# Substitutions in an antibody Fv modelled against a Clostridium DUF1659 protein

The target was a DUF1659 domain-containing protein from Clostridium.

Target sequence: MINVRNYKSSLVLKYLAGADEKGRDVFKTQKLQKLIPEATDEDVFDIALEIKKLLRFEDVRVFRENNTILTKN

Starting Fv (VH and VL, each numbered sequentially): VH: EVKLVESGGGLVKPGGSLKLSCAASGFNLGDYIMSWVRQTADKRLEWVASIIVDRLIVYSGSVKGRFTISRDIARNILYLQMSSLRSEDTAMYYCARLEPQDSYFDHWGQGTLVTVSS VL: DVVVTQTPLSLPVSLGDQASISCRSSEVLDESELFSSLEWYLQKPGQSPKLLIYKISNRFPGVPDRFSGSGSGTDFTLKISRVEAEDLGVYYCFDHRILSSKFGGGTKLEIK

Predicted structure:
């Protein structure tokens, strides 16, 4: 059986920063690095919602980036 | 008008405890990142702790495990509970407000002096 | 932990001189990191520190344009093109990161 373990984790917020010269939406990305790798997606999302309120960005999308190690029993 | 007023400093023996308060007016604490920054007699500045949101609190390595930052949003007061105090914790303690989008301290209090001495 | 080295520790000047202060960080500043900034503060005697520059090069409103910040990666500089008496005091850089924030040791700008 292959096991997957996070060893690095980051919260990534992508938010609307304006429009380009063709009127297409431009998004910016900001990261909160060095999350506890074992933190649940629910905990990370709850933190992301609190940060979204604090920052007051519009159209915020929440992502999680993980680096994982694969091992075999 | 934004104001930050620290209180609760004083003389305390090593190993003792002290709770600092920072009364905020002119804004809601929940809309900003709040921090404690201290300045030793040699004028060095040291970041102590920040509360970004209640679920995301960070401490400098020099105080982690001994100090607790907290806030009462309803009363608009920031706290720093200090325990296991050491002589190197002697400093002027400032409450500082950080603007969250651009990440800078835009307001500081006048400080409260903590002296840890036998 | 991030280590921040600020030089010089003392900077004697005559009024009207140019002044330059260096701040070096042991880790590359990632501008995509939330709540991070490279900042410069001035503290005058008996006062709290006041913001001059944030995000490396942005002047805070009301800061004279004789102040400029520059740099990238690990090396940052504050410049004062013509020092005035009101500019005297102690300057601090601040490597502001959510998990590890450090002030430089300070630079005292003083009259020769």
């Amino acid at each position: 059986m292959i096991n997957v373990r996070n060893y690095k984790s980051s919260l990534v917020l992508k938010y609307l920063a304006g429009a380009d010269e063709k009127g297409r939406d431009v998004f910016k990305t900001q990261k909160l690095q060095k999350l506890i790798p074992e933190a649940t997606d629910e905990d990370v999302f709850d933190i992301a919602l609190e940060i979204k309120k604090l920052l007051r960005f519009e159209d915020v999308r929440v992502f999680r980036e993980n680096n994982t190690i694969l091992t075999k029993n | 008008e934004v104001k930050l007023v620290e209180s609760g400093g004083g003389l305390v023996k090593p190993g003792g405890s002290l709770k600092l308060s920072c009364a905020a007016s002119g804004f809601n604490l929940g809309d900003y990142i709040m921090s404690w920054v201290r300045q030793t007699a040699d004028k060095r500045l040291e970041w102590v702790a920040s509360i970004i949101v209640d679920r995301l609190i960070v401490y400098s390595g020099s105080v982690k495990g001994r100090f607790t930052i907290s806030r009462d949003i309803a009363r608009n007061i920031l706290y720093l509970q200090m325990s296991s105090l050491r002589s190197e914790d002697t400093a002027m303690y400032y409450c500082a407000r950080l603007e969250p989008q651009d990440s800078y301290f835009d307001h500081w209090g006048q400080g409260t002096l903590v002296t840890v001495s036998s | 932990d991030v280590v921040v080295t600020q030089t010089p520790l003392s900077l004697p000047v005559s009024l009207g001189d140019q002044a330059s202060i260096s701040c070096r960080s042991s880790e590359v500043l990632d501008e995509s990191e939330l709540f991070s900034s490279l900042e410069w503060y001035l503290q005058k005697p008996g006062q709290s520190p006041k913001l001059l520059i944030y995000k490396i090069s942005n002047r805070f409103p009301g800061v004279p344009d004789r102040f400029s910040g520059s740099g990238s990666g690990t090396d940052f500089t504050l410049k004062i093109s013509r020092v005035e008496a009101e500019d005297l005091g102690v300057y601090y850089c601040f490597d502001h990161r959510i998990l590890s924030s450090k002030f430089g040791g300070g630079t005292k700008l003083e009259i020769k």

All structures and binding effects described here were computed and, however plausible, have not been measured.

## 1. VL E33D

VL E33, in CDR-L1, lay against target Q33. Shortening it to aspartate was expected to leave affinity about the same, so the starting design remained the reference. The aspartate hydrogen-bonded to target Q33, while VL L34 exchanged target L13 for I51. These trades may have balanced out.

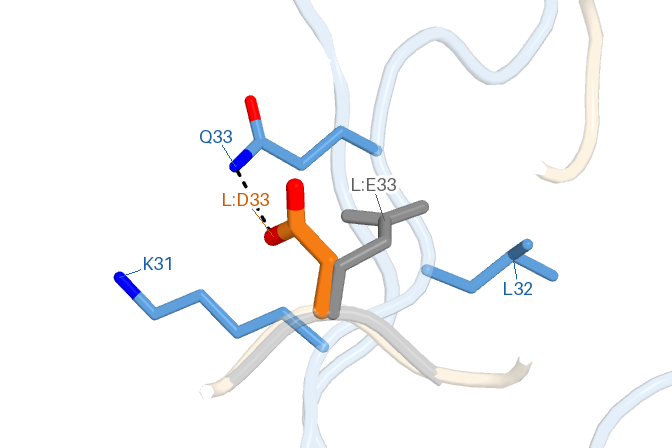
VL E33D beside target K31, L32 and Q33, with the old side chain in gray, the new one in orange and target residues in blue. Here and below, any dashes link polar atoms that lie close in one sampled model; the description keeps to bonds found in a majority of the models.

## 2. VH V53S and D54R

In CDR-H2, VH V53 rested on E50 of the target helix, which VH D54 only grazed. With serine and arginine in their respective places, the variant was about as likely to bind, by the model, and was set aside. The serine added a hydrogen bond to target E50, but the arginine hardly reached that residue, so the opposite charges probably contributed little.

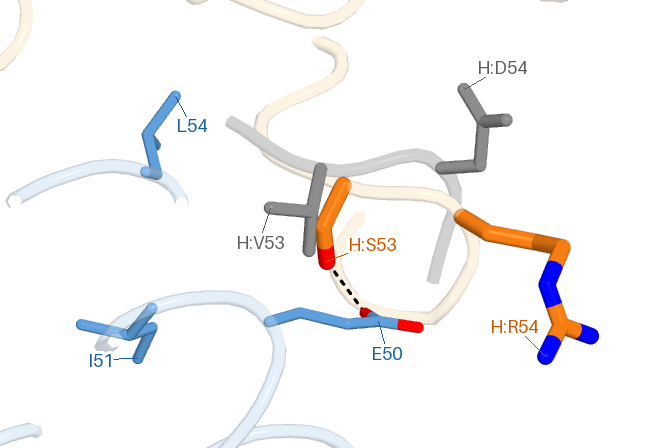
VH V53S and D54R with target E50, I51 and L54.

## 3. VL I98Y

VL I98, a CDR-L3 residue touching target L32, was replaced by tyrosine. The substitution was expected to enhance affinity, and the variant became the reference. Tyrosine kept the L32 contact, extended to target Q33 and hydrogen-bonded to its backbone, suggesting that a longer side chain with a polar tip suited this strand. Elsewhere, the backbones of VH D54 and R55 gained hydrogen bonds to target E50, while VH R55 lost its salt bridge to target D43.

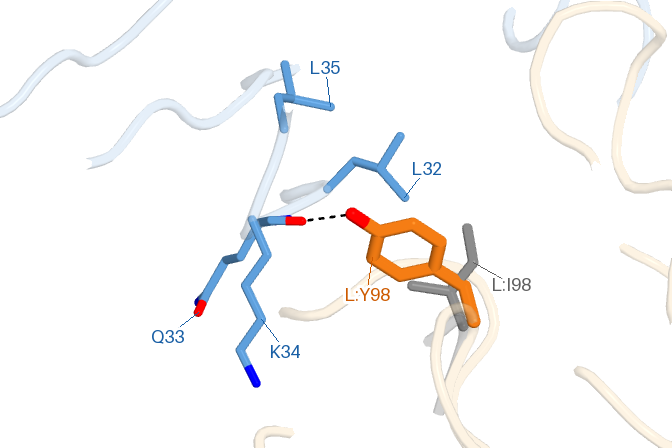
VL I98Y with target L32, Q33, K34 and L35.

## 4. VH D54P

VH D54 bonded to target E50 through its backbone, but also held a negative charge close to that glutamate. With proline here, the Fv was more likely to bind, by the model, and the substitution was carried forward. Proline sat against target E50, VH V53 reached target I51, and VL E27 formed a salt bridge with target K34. Relief of repulsion may have helped, but the earlier arginine variant had also removed the acid, so proline's shape and rigidity probably mattered.

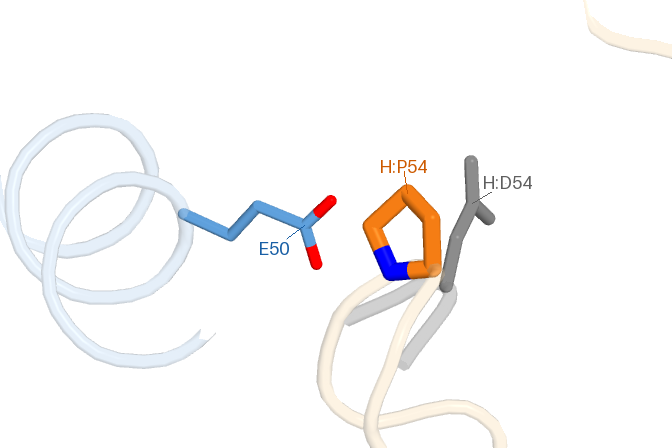
VH D54P beside target E50.

## 5. VL S32N and E33D

VL S32 shared a backbone hydrogen bond with target K31, while VL E33 touched target Q33 and bonded to its backbone. Changing them to asparagine and aspartate made no appreciable difference to predicted affinity, and neither was kept. The VL N32 backbone bonded to target Q30 instead, and VL D33 bonded to target Q33 as VL D30 ceased to. The loop appeared simply to have redistributed its hydrogen bonds.

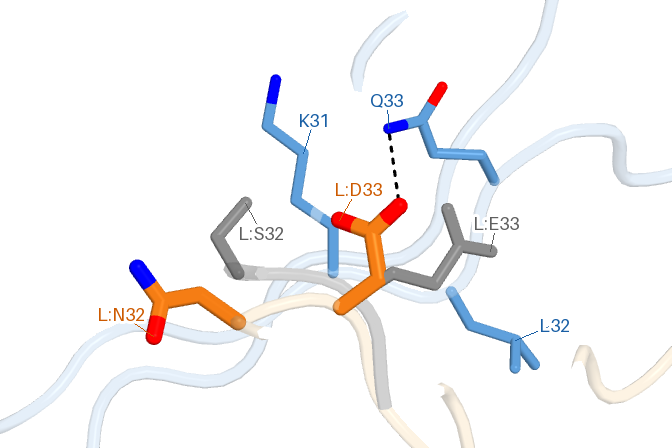
VL S32N and E33D with target K31, L32 and Q33.

## 6. VL E33D

VL E33, with its bond to the target Q33 backbone, was next shortened alone in the current reference. By the model, binding was about equally likely, and the reference stood. Aspartate again bonded to target Q33, perhaps offsetting the loss of the bonds from VL D30 to target Q33 and from VL S32 to target K31.

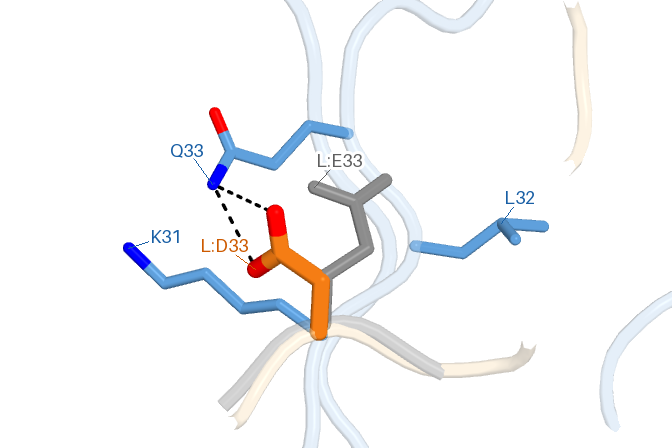
VL E33D with target K31, L32 and Q33.

## 7. VL Y98L

VL Y98 contacted target L32 and Q33 and bonded to the backbones of Q33 and K34. Leucine in its place was expected to reduce affinity, so tyrosine stayed. Like the original isoleucine, leucine touched only target L32. Both aliphatic residues apparently lacked the reach to engage the neighboring loop.

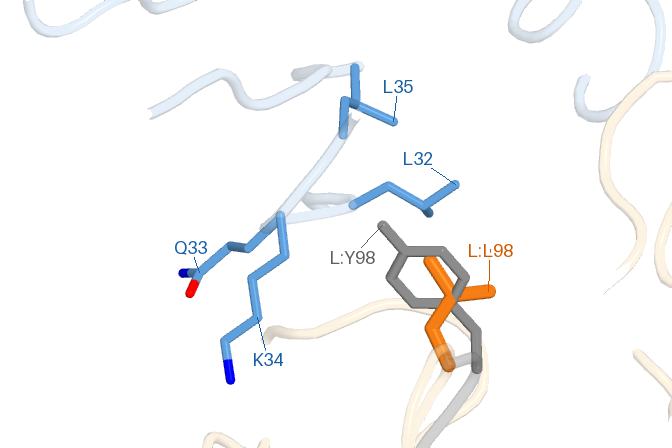
VL Y98L with target L32, Q33, K34 and L35.

## 8. VH E99D

VH E99, in CDR-H3, had no lasting contact with the target. Its replacement by aspartate left expected affinity essentially unchanged and was not retained. The aspartate also stayed off the target, which probably explained the indifference, although VL E33 gained contacts with target L32 and Q33.

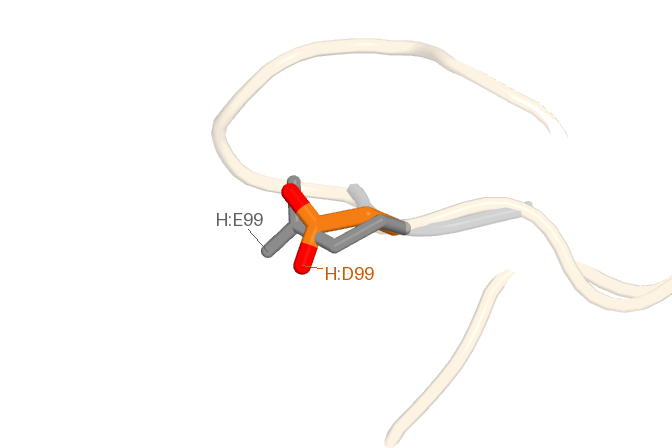
VH E99D, with no target residue near enough to draw.

## 9. VH P54D and VL S32N

VH P54, which rested on target E50, reverted to aspartate, and VL S32, backbone-paired with target K31, became asparagine. This variant was less likely to bind, by the model, and was dropped. VL N32 preserved the pairing, and VH D54 regained its backbone bond to target E50. However, VH V53 lost target I51 and VL E27 lost its salt bridge to target K34. Both contacts had arrived with proline, making the reversion the likelier cause.

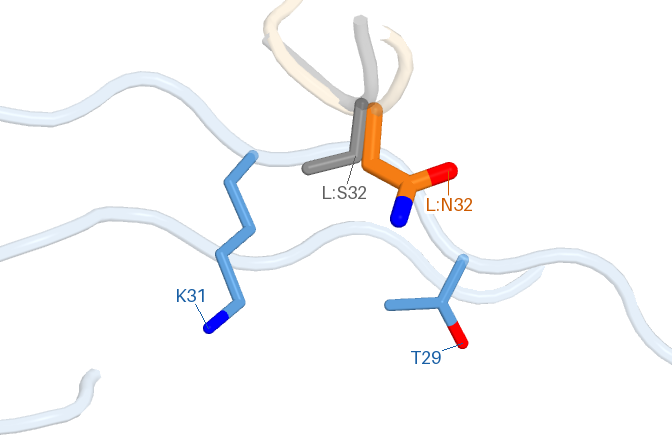
VL S32N with target T29 and K31.

## 10. VL S32N

VL S32, the backbone partner of target K31, was changed to asparagine on its own. No real change in affinity was expected, and the reference was kept. The pairing survived, presumably because it did not involve the side chain. This result pointed further to VH P54D as the source of the preceding decline.

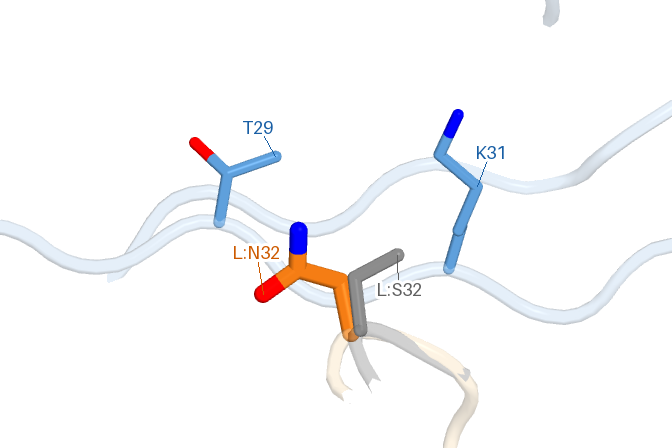
VL S32N near target T29 and K31.

## 11. VL L99I

VL L99, in CDR-L3, lay against target loop residue K34. The isoleucine variant was neither more nor less likely to bind, by the model, and was not adopted. Isoleucine held the same contact, suggesting that the branching of the side chain mattered little here.

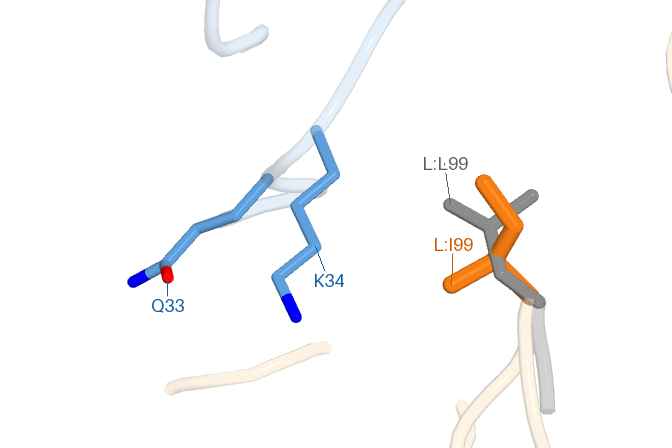
VL L99I with target Q33 and K34.

## 12. VL F35V and L99Y

VL F35, in CDR-L1, sat among the hydrophobic target residues L32, I51, L54 and L55, while VL L99 touched target K34. Substituting valine and tyrosine, respectively, was expected to reduce affinity, and the pair was discarded. VL Y99 reached target Q33 as well as K34, but VL V35 made no steady contact, and the rest of CDR-L1 lost some contacts while gaining others. Vacating the hydrophobic patch was a plausible cause, although neither substitution was tested alone.

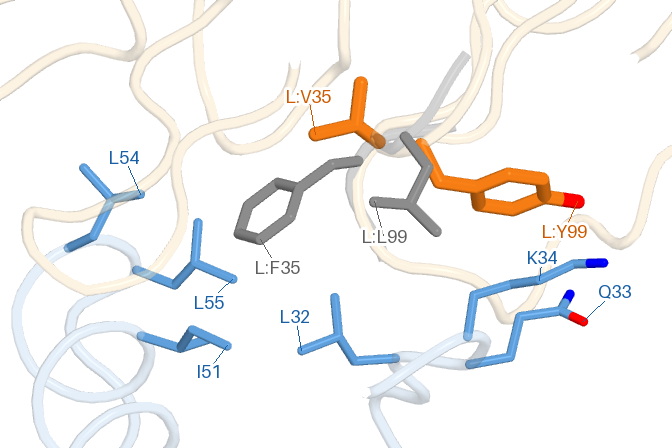
VL F35V and L99Y with target L32, Q33, K34, I51, L54 and L55.

## 13. VL E33Q and F35H

VL E33, bonded to the target Q33 backbone, became glutamine, and VL F35, on the hydrophobic patch, became histidine. By the model, the variant was far less likely to bind, and the reference was unchanged. Glutamine still touched target Q33 but without the bond, while histidine left the patch and only brushed target Q30. VL E27, D30 and L34 each lost a contact too. A polar ring probably suited this nonpolar surface poorly, though the glutamine may have shared responsibility.

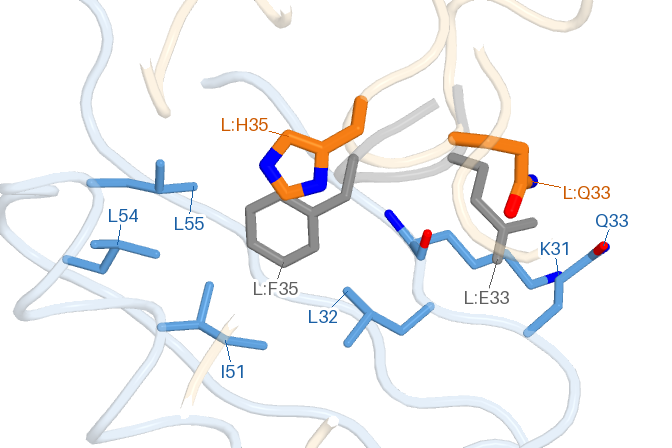
VL E33Q and F35H with target K31, L32, Q33, I51, L54 and L55.

## 14. VL L99F

VL L99, against target K34, was enlarged to phenylalanine. Predicted affinity held about level, and leucine was retained. The ring covered target Q33 and K34, a gain perhaps cancelled by loss of the salt bridge between VL E27 and target K34. Tolerance of a ring here suggested that VL F35V had been the more damaging part of variant 12.

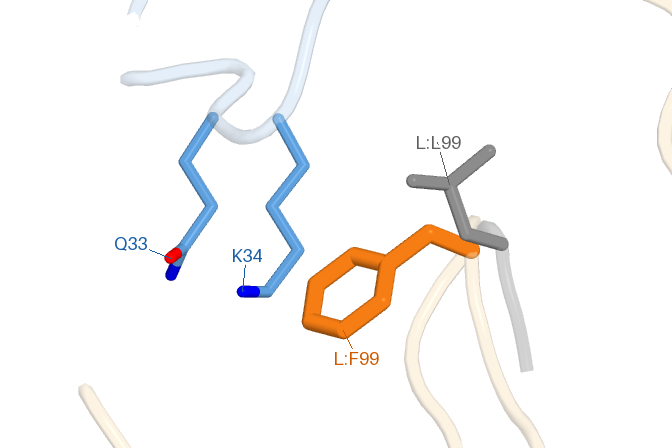
VL L99F with target Q33 and K34.

## 15. VL S32N and L99P

VL S32, paired with target K31, became asparagine, and VL L99, touching target K34, became proline. Together they were expected to enhance affinity, and both entered the reference. The VL N32 backbone bonded to target Q30, and proline kept the K34 contact. VL Y98 settled against target K34 but lost its bond to the Q33 backbone, and VH L56 reached target I47. Because asparagine alone had been neutral, proline probably contributed, perhaps by shaping CDR-L3, but it may have needed its partner.

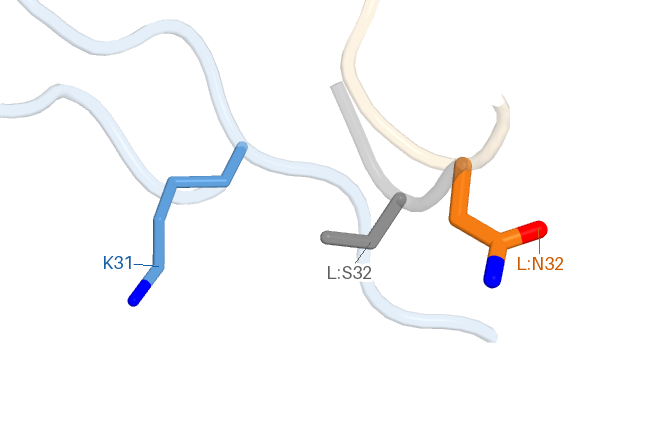
VL S32N beside target K31.

## 16. VL L34Q

VL L34 touched target Q30, K31, L32 and I51 and paired with the K31 backbone. Glutamine here made binding less likely, by the model, and was rejected. It kept the pairing and the Q30 contact and reached target L55, but no longer nestled against K31, L32 or I51. VL N32 also lost its bond to target Q30. A polar amide was probably a poor substitute for leucine between strand and helix.

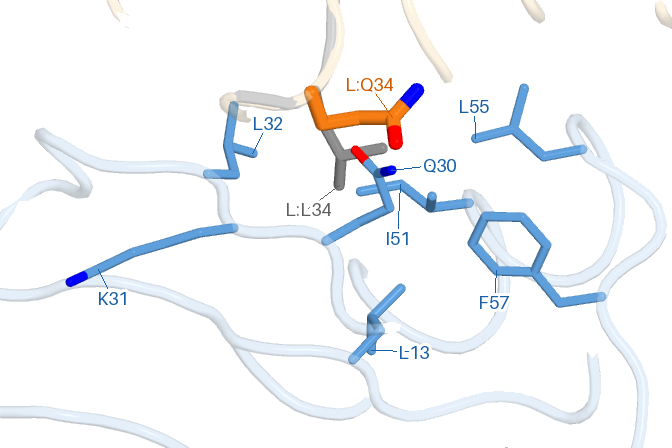
VL L34Q with target L13, Q30, K31, L32, I51, L55 and F57.

## 17. VH Q101F

VH Q101, in CDR-H3, touched target L55 and hydrogen-bonded to its backbone. Phenylalanine was expected neither to enhance nor to reduce affinity, so glutamine stayed. The ring lay against target L55 and F57, and this nonpolar contact may have roughly compensated for the missing bond.

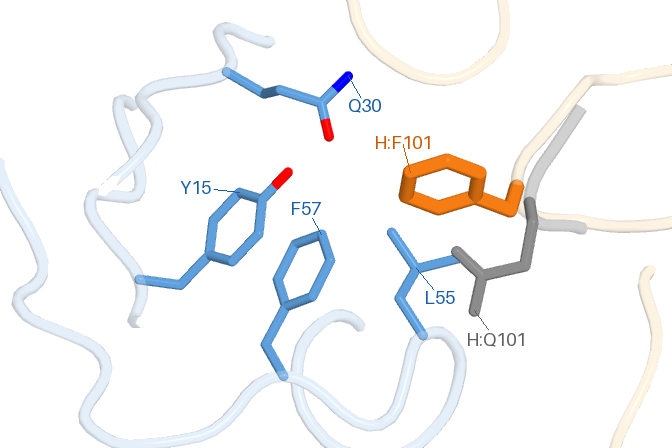
VH Q101F with target Y15, Q30, L55 and F57.

## 18. VH L98T

VH L98, a CDR-H3 residue without a stable target contact, was changed to threonine. The variant was about as likely to bind as the reference, by the model, and was not kept. Threonine did not engage the target either, consistent with a position outside the interface.

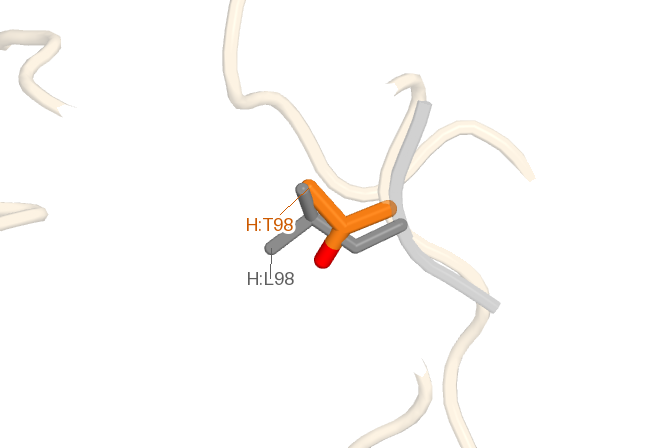
VH L98T, with no target residue close enough to show.

## Final design and target preferences

Variant 15 was the best overall, carrying VH D54P and VL S32N, I98Y and L99P. By the model, it was far more likely to bind than the starting Fv, and its interface was predicted with confidence.

Final Fv: VH: EVKLVESGGGLVKPGGSLKLSCAASGFNLGDYIMSWVRQTADKRLEWVASIIVPRLIVYSGSVKGRFTISRDIARNILYLQMSSLRSEDTAMYYCARLEPQDSYFDHWGQGTLVTVSS VL: DVVVTQTPLSLPVSLGDQASISCRSSEVLDENELFSSLEWYLQKPGQSPKLLIYKISNRFPGVPDRFSGSGSGTDFTLKISRVEAEDLGVYYCFDHRYPSSKFGGGTKLEIK

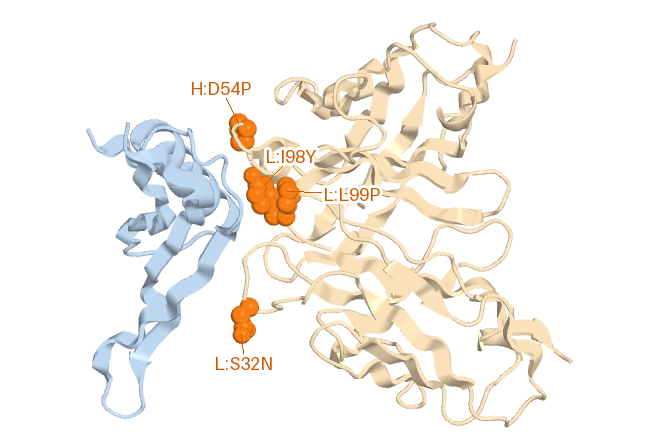
The final complex, with the target in pale blue, the Fv in pale orange and side chains that differ from the start as orange spheres.

The predictions favored large hydrophobic residues, VL L34 and F35, over the target surface formed by L32, I51, L54 and L55, with CDR-L1 backbone bonds to the strand at target Q30 and K31. Near target L32 and K34, they preferred tyrosine to aliphatic residues at VL 98, and proline at VL 99 in combination with VL N32. On the helix, they favored VH P54 against target E50. VH R55, salt-bridged to target D46 and E50, VH I33 and P100, against target L54, and VL E27, paired with target K34, also formed part of the interface but were never varied.

The predictions argued against a polar residue at VL 34, aspartate at VH 54 and, on the evidence of double substitutions only, a small or polar residue at VL 35. Exchanging one hydrogen bond for another at VL 33, adding a ring at VH 101 or altering residues outside the interface brought no predicted gain.